The binder covers a surface of helices and loops on an archaeal methylated-DNA--protein-cysteine methyltransferase, a DNA repair enzyme. Nothing here was measured: all structures and outcomes come from computational prediction.

Target sequence: MGKLKYSTLKEITYTLLQLVPIGKVTTYKLLSEIVGKSPRLIGKVLAENKEIIVIPCHRVIKHSGDIGGYSLGIEFKKKLLEIEGLKICKIGNKLVVSKKNIVNLKEILELR

Starting nanobody: EVQLVESGGGLVQAGGSLRLSCVASGIIIKNNLLAWYRQPPGNERDWVATIVEDDTFYADSVKGRFTVSRDNAKNTLYLQMNSLEPEDTATYYCWDTRARIWGQGTLVTVSS

In silico complex, binder last:
Amino acid sequence: MGKLKYSTLKEITYTLLQLVPIGKVTTYKLLSEIVGKSPRLIGKVLAENKEIIVIPCHRVIKHSGDIGGYSLGIEFKKKLLEIEGLKICKIGNKLVVSKKNIVNLKEILELR
Amino acid sequence: EVQLVESGGGLVQAGGSLRLSCVASGIIIKNNLLAWYRQPPGNERDWVATIVEDDTFYADSVKGRFTVSRDNAKNTLYLQMNSLEPEDTATYYCWDTRARIWGQGTLVTVSS
């Protein structure tokens, strides 16, 4: 797979995101591991999402539980996650959800 | 049998206005996250606007021209589109996050 088209990478990533149910999240790290690309490239793919909410890039957070940034602003991401049932706490300057909300996409896909 | 039915599309000259409606049946849309998307001919579907509780969010391309609102008594989502441009030509769809379904769409054509 030395020449995977970028458009195909986007389709794969967006398809994986749609496995994350309302009220749950995944991480840049998990997506990076499944797709086999850097978390930075995953972040770029998520920022290019035109069908926001339907393709739930707002459900991608940092492994620490920090909800991180969002192309339309962190307040919009916070609102989306809260309406989906996640409890978000402010810890220092970070907005954080419990790690218990992280779906293990590898287990869903039965990888390893 | 949950349904979302979009209406109000049509042919309008640049600078004109249209009001789109999305009537929901089989679900109650009160307090749901509701959104409008559009699909220009030959292109991918793009997000347009979201309403959740009393908060509204808009794509940059429509800010100041489009207004999303809802009437909970009529179980209906609205999109008021002003100052229409040819680039607004698209099929417009509504989306309800809880139901996770699309309507059939309503076509808006803006002539120059």

Residues are numbered sequentially along each chain, without an antibody numbering scheme. Mutations are always in the binder, and each round is compared with the template, the best design so far.

## Round 1

Q: What does reversing a CDR3 charge with Arg100Asp do?

A: It ranks lower. Neither the starting design nor the variant has a reliable binding pose, so contacts cannot explain why.

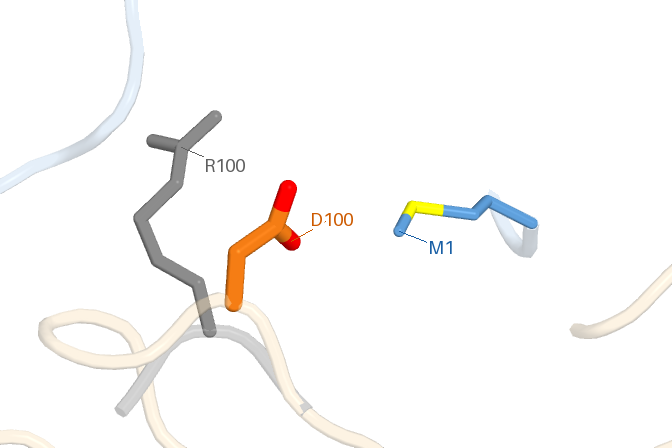
Arg100Asp near target Met1, with the old binder laid onto the new pose (old side chain gray, new orange, target blue). In every panel, a dashed line is a polar contact in that particular model; the discussion ignores those that don't recur across predictions.

## Round 2

Q: Do the conservative mutations Val52Leu in CDR2 and Arg100Lys help?

A: The pair ranks lower. A larger hydrophobic residue and a different positive one leave the pose unresolved.

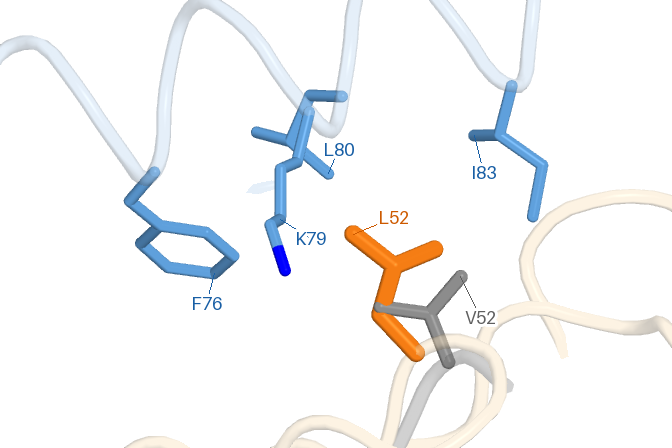
Val52Leu with target Phe76, Lys79, Leu80 and Ile83.

## Round 3

Q: How do Thr50Tyr in CDR2 and Thr97Ser in CDR3 fare?

A: They are expected to reduce affinity. One adds a ring and the other removes a methyl group, but placement stays too uncertain to interpret.

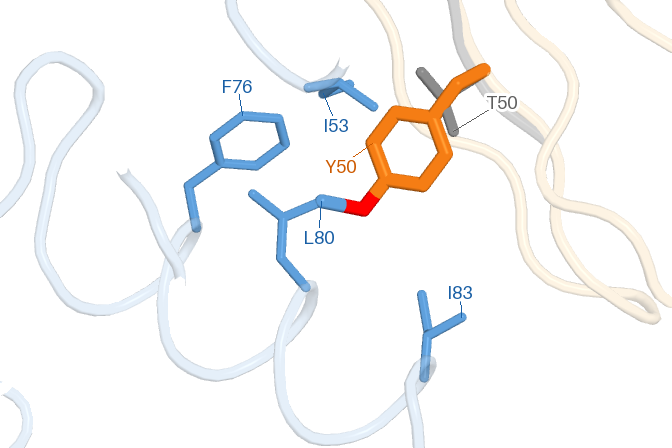
Thr50Tyr near target Ile53 and Phe76, with the old binder laid onto the new pose.

## Round 4

Q: What about Glu53Ser in CDR2 with Arg100Glu?

A: This variant ranks lower. Removing one negative charge and introducing another yields no dependable interface.

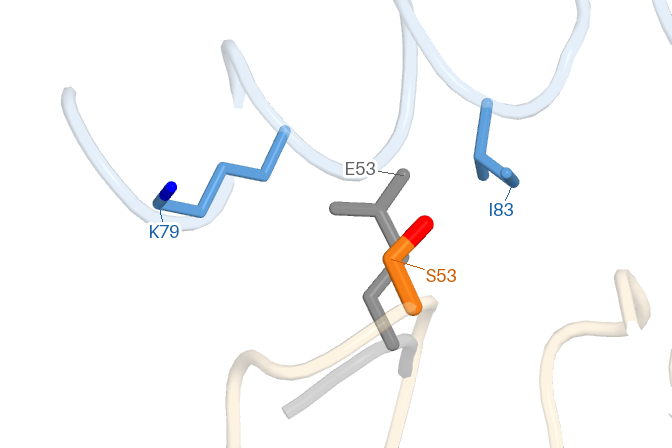
Glu53Ser with target Lys79 and Ile83.

## Round 5

Q: Does CDR2 benefit from Thr50Leu and Phe57Leu?

A: The combination ranks lower. Leucines replace a polar group and an aromatic ring, again without a trustworthy pose.

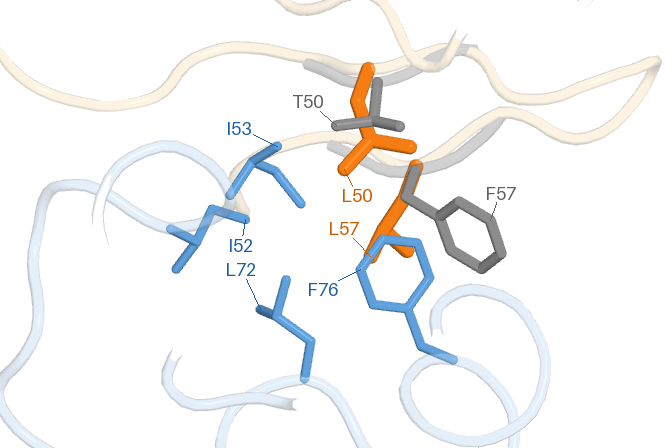
Thr50Leu and Phe57Leu with target Ile52, Ile53, Leu72 and Phe76.

## Round 6

Q: What follows from Leu33Ser in CDR1?

A: Affinity is expected to fall. Serine offers less hydrophobic surface, though no reliable contacts show whether that matters. The starting design remains the template.

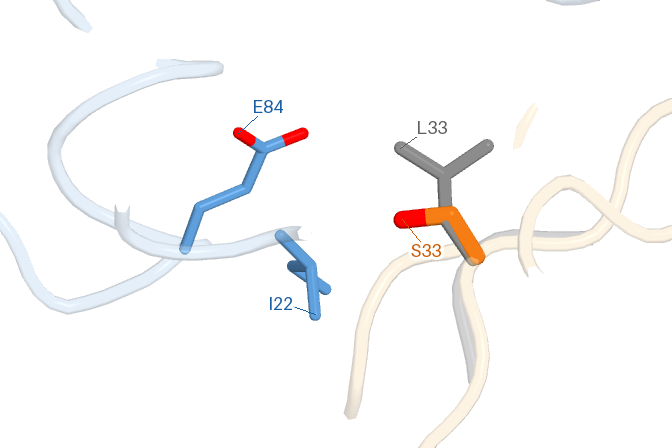
Leu33Ser near target Ile22 and Glu84, with the old binder laid onto the new pose.

## Round 7

Q: How does the design respond to Val52Ile and Thr97Asn?

A: It ranks far higher, and both mutations enter the template. A credible pose appears, with binder Ile52 resting against the target's helical Phe76, Lys79 and Ile83, while Asn97 grazes target Ile22, Ile53 and Glu84. Isoleucine's extra carbon may fill out a hydrophobic patch that includes the lysine's aliphatic stem, but the mutations share the credit.

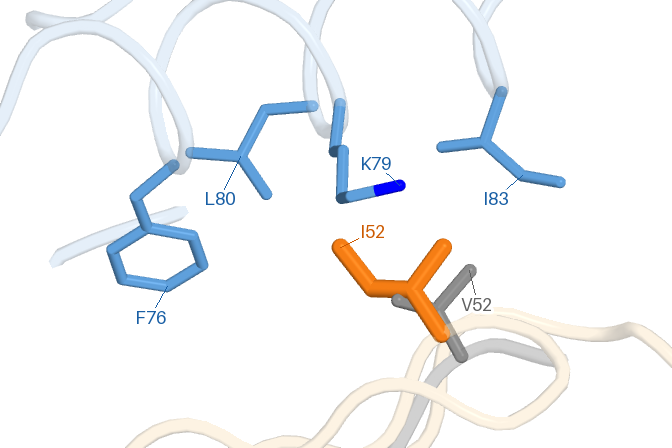
Val52Ile with target Phe76, Lys79, Leu80 and Ile83.

## Round 8

Q: What happens with Asp55Leu in CDR2 and Arg100Lys?

A: They rank far lower, and the pose becomes uncertain. Asp55 lies against target Lys79 and forms a salt bridge that leucine cannot make. Arg100 sits near the target's like-charged Arg59, and lysine keeps that charge. The lost bridge is a plausible cause, though it is not isolated.

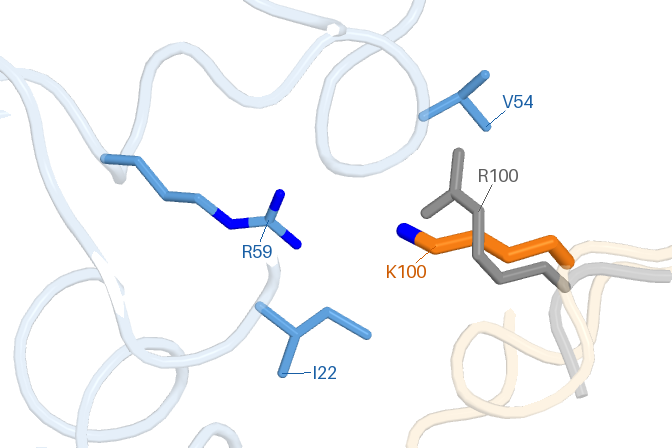
Arg100Lys with target Ile22, Val54 and Arg59.

## Round 9

Q: Can CDR1 accommodate Leu33Pro?

A: The mutation is expected to reduce affinity sharply. Leu33 leans on target Ile53, whereas the variant has no clear pose. Proline probably shortens that hydrophobic reach and may distort the backbone.

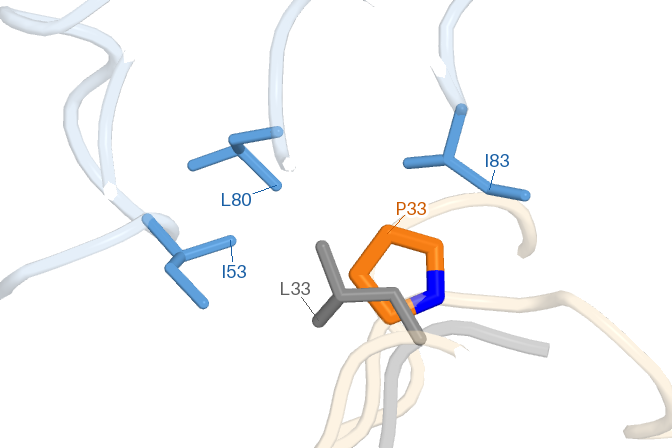
Leu33Pro with target Ile53, Leu80 and Ile83.

## Round 10

Q: What do Ile52Trp and Phe57Met do to CDR2?

A: The design ranks far lower and loses its defined placement. Both original residues touch target Phe76 and Lys79, with binder Ile52 also reaching Ile83. Tryptophan may crowd this patch, or methionine may replace the ring poorly.

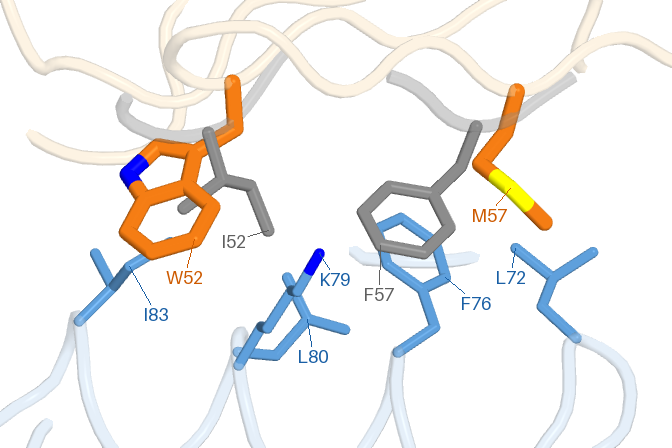
Ile52Trp and Phe57Met with target Leu72, Phe76, Lys79, Leu80 and Ile83.

## Round 11

Q: How does Thr50Leu fare by itself?

A: It ranks far lower. Like threonine, leucine contacts target Ile53 and Phe76, and Asn97 now settles against that same Ile53. However, the binder's framework loses packing between Arg45 and target Glu51, and between Trp47 and target Phe76. The larger side chain may shift the binder off these supports.

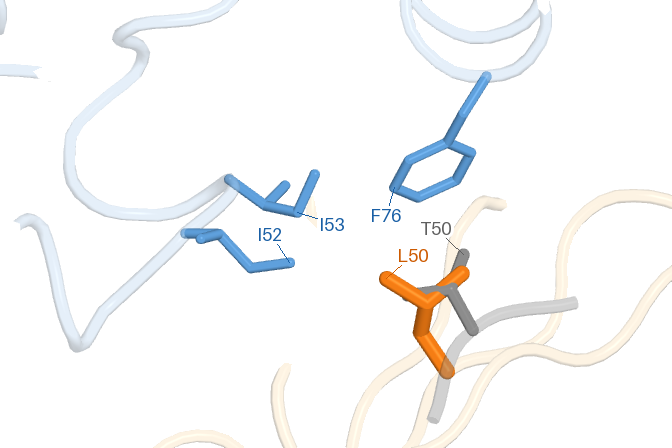
Thr50Leu with target Ile52, Ile53 and Phe76.

## Round 12

Q: What is the effect of Ile52Gln?

A: A large drop in affinity is expected. Isoleucine's packing with target Phe76, Lys79 and Ile83 gives way to an uncertain pose, suggesting that a polar amide suits this greasy patch poorly.

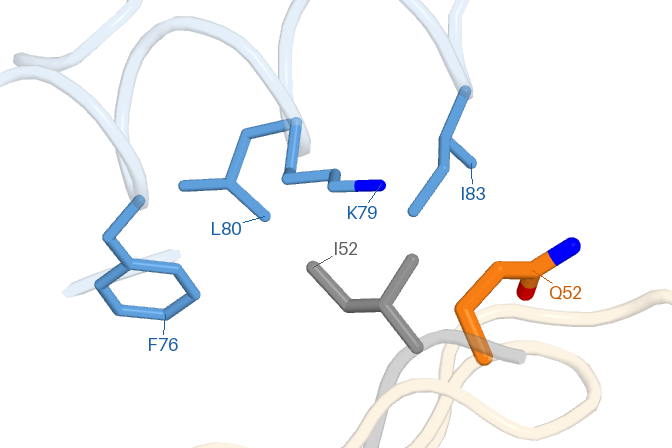
Ile52Gln with target Phe76, Lys79, Leu80 and Ile83.

## Round 13

Q: Does CDR3 gain from Asn97Tyr and Arg100Glu?

A: The pair ranks far lower, with no reliable pose. Glutamate could in principle relieve repulsion from target Arg59, while tyrosine may be too large where asparagine skims target Ile22, Ile53 and Glu84. Their effects cannot be separated.

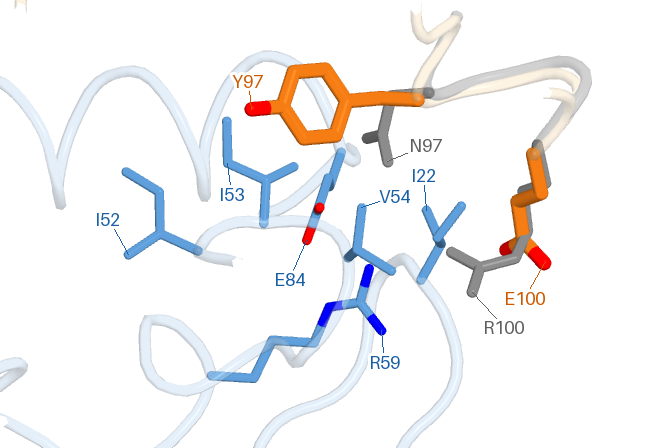
Asn97Tyr and Arg100Glu near target Ile22, Ile53, Arg59 and Glu84, with the variant laid onto the template's pose.

## Round 14

Q: How does Ile52Tyr compare with the template?

A: It ranks far lower. Tyrosine keeps the contact with target Ile83 but loses Phe76 and Lys79, and binder Thr50 also parts from Phe76. Shape appears to matter here, with a flat ring fitting worse than isoleucine.

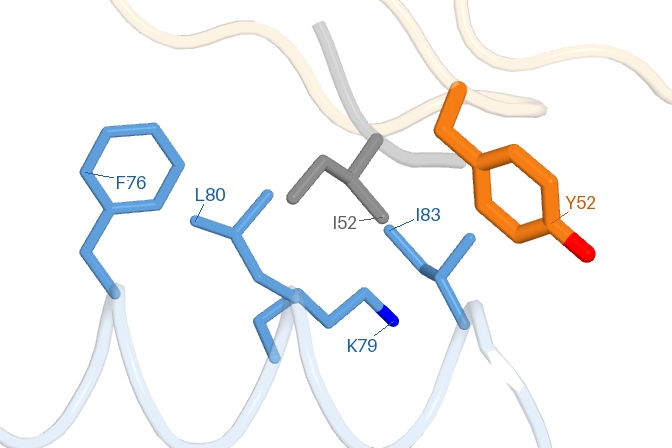
Ile52Tyr with target Phe76, Lys79, Leu80 and Ile83.

## Round 15

Q: What comes of Asp55Lys with Asn97Pro?

A: Together they are expected to reduce affinity greatly, and the pose is no longer dependable. Lysine puts a like charge in place of target Lys79's salt-bridge partner. Proline removes the amide near target Glu84 and constrains CDR3. Either could be responsible.

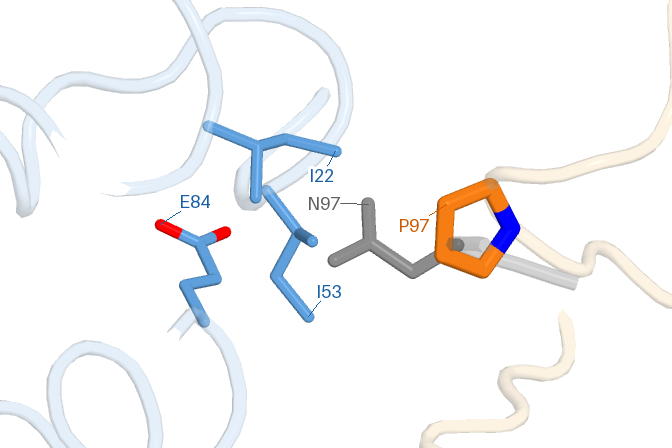
Asn97Pro near target Ile22, Ile53 and Glu84, with the variant laid onto the template's pose.

## Round 16

Q: How do Ile52Asp and Phe57Met perform?

A: They rank far lower, leaving no convincing interface. Aspartate might pair with target Lys79, but burying it beside Phe76 and Ile83 is probably costly. The ring at binder position 57 is lost too, so the cause is ambiguous.

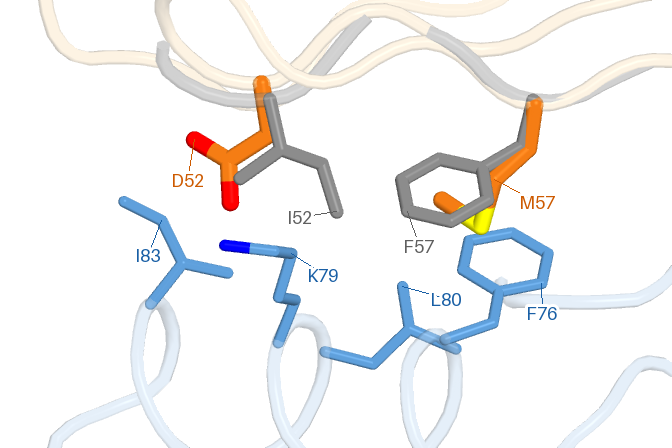
Ile52Asp and Phe57Met near target Phe76, Lys79, Leu80 and Ile83, with the variant laid onto the template's pose.

## Round 17

Q: What if Ile52Val is paired with Asp55Leu?

A: The result ranks far lower and cannot be placed reliably. Restoring valine trims the side chain facing target Phe76, Lys79 and Ile83, while leucine removes the salt bridge to Lys79. Both may contribute.

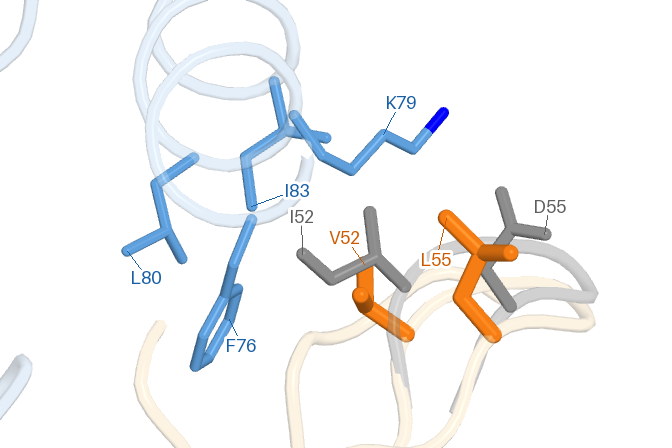
Ile52Val and Asp55Leu with target Phe76, Lys79, Leu80 and Ile83.

## Round 18

Q: What does adding a hydroxyl through Phe57Tyr do?

A: It is expected to enhance affinity, and this design becomes the template. The ring stays against target Phe76 but no longer rests on Lys79. A hydroxyl may suit a partly exposed edge, though the contacts do not explain the gain.

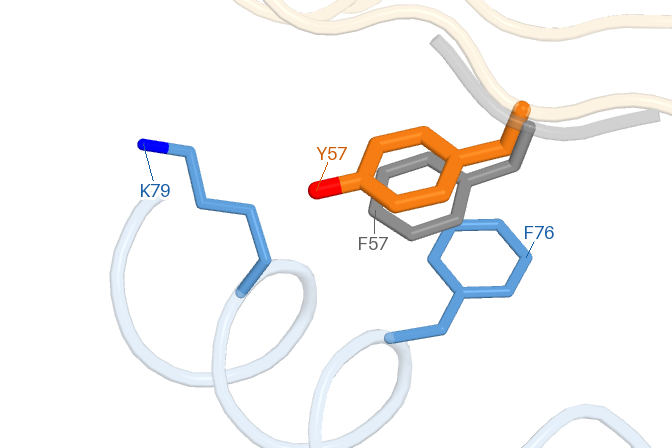
Phe57Tyr with target Phe76 and Lys79.

## Round 19

Q: How do Lys30Ser in CDR1 and Arg98Phe in CDR3 fare?

A: The pair ranks higher, and both are kept. Neither residue at position 30 touches the target consistently. Nor does Arg98, but Phe98 lies against target Ile22. That new hydrophobic contact is a plausible explanation, although removing positive charge at either site could also help.

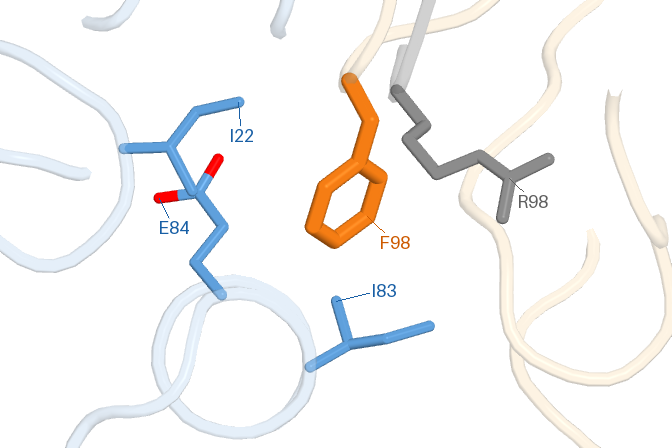
Arg98Phe with target Ile22, Ile83 and Glu84.

## What the target wants

The best design overall carries Lys30Ser, Val52Ile, Phe57Tyr, Thr97Asn and Arg98Phe. It ranks far higher than the start and has a confidently predicted interface.

Final nanobody: EVQLVESGGGLVQAGGSLRLSCVASGIIISNNLLAWYRQPPGNERDWVATIIEDDTYYADSVKGRFTVSRDNAKNTLYLQMNSLEPEDTATYYCWDNFARIWGQGTLVTVSS

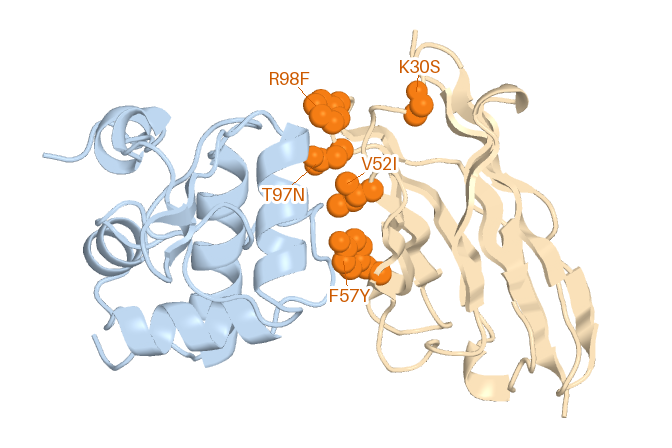
The final complex, with the target pale blue, the binder pale orange and side chains that differ from the start as orange spheres.

Against the target's helical Phe76, Lys79, Leu80 and Ile83, the predictions favor isoleucine at binder position 52, flanked by hydrophobic Leu33 and aromatic Tyr57. The binder's acidic Glu53 and Asp55 form salt bridges with target Lys79.

Over the target's loops, they favor a small residue such as Thr50 against Ile53. In CDR3, Trp95 covers target Ile53 and Val54, Phe98 covers target Ile22, and compact, polar Asn97 hydrogen-bonds to the target's helical Glu84.

The binder's framework also carries the modelled interface, although it is never mutated here. Tyr37 and Trp47 hydrogen-bond to the target's backbone at Ile52 and Lys50 respectively, and Trp47 also lies against target Ile52, Leu72 and Phe76. Arg45 pairs with target Glu51, and Trp102 meets target Val54.

The predictions argue against aromatic or polar residues at binder position 52, extra bulk at 50, and serine or proline at 33. Evidence against removing the charge at 55, the ring at 57 or the amide at 97 comes only from paired mutations. Binder Arg100 remains close to the like-charged target Arg59, yet no variant that replaces it ranks higher.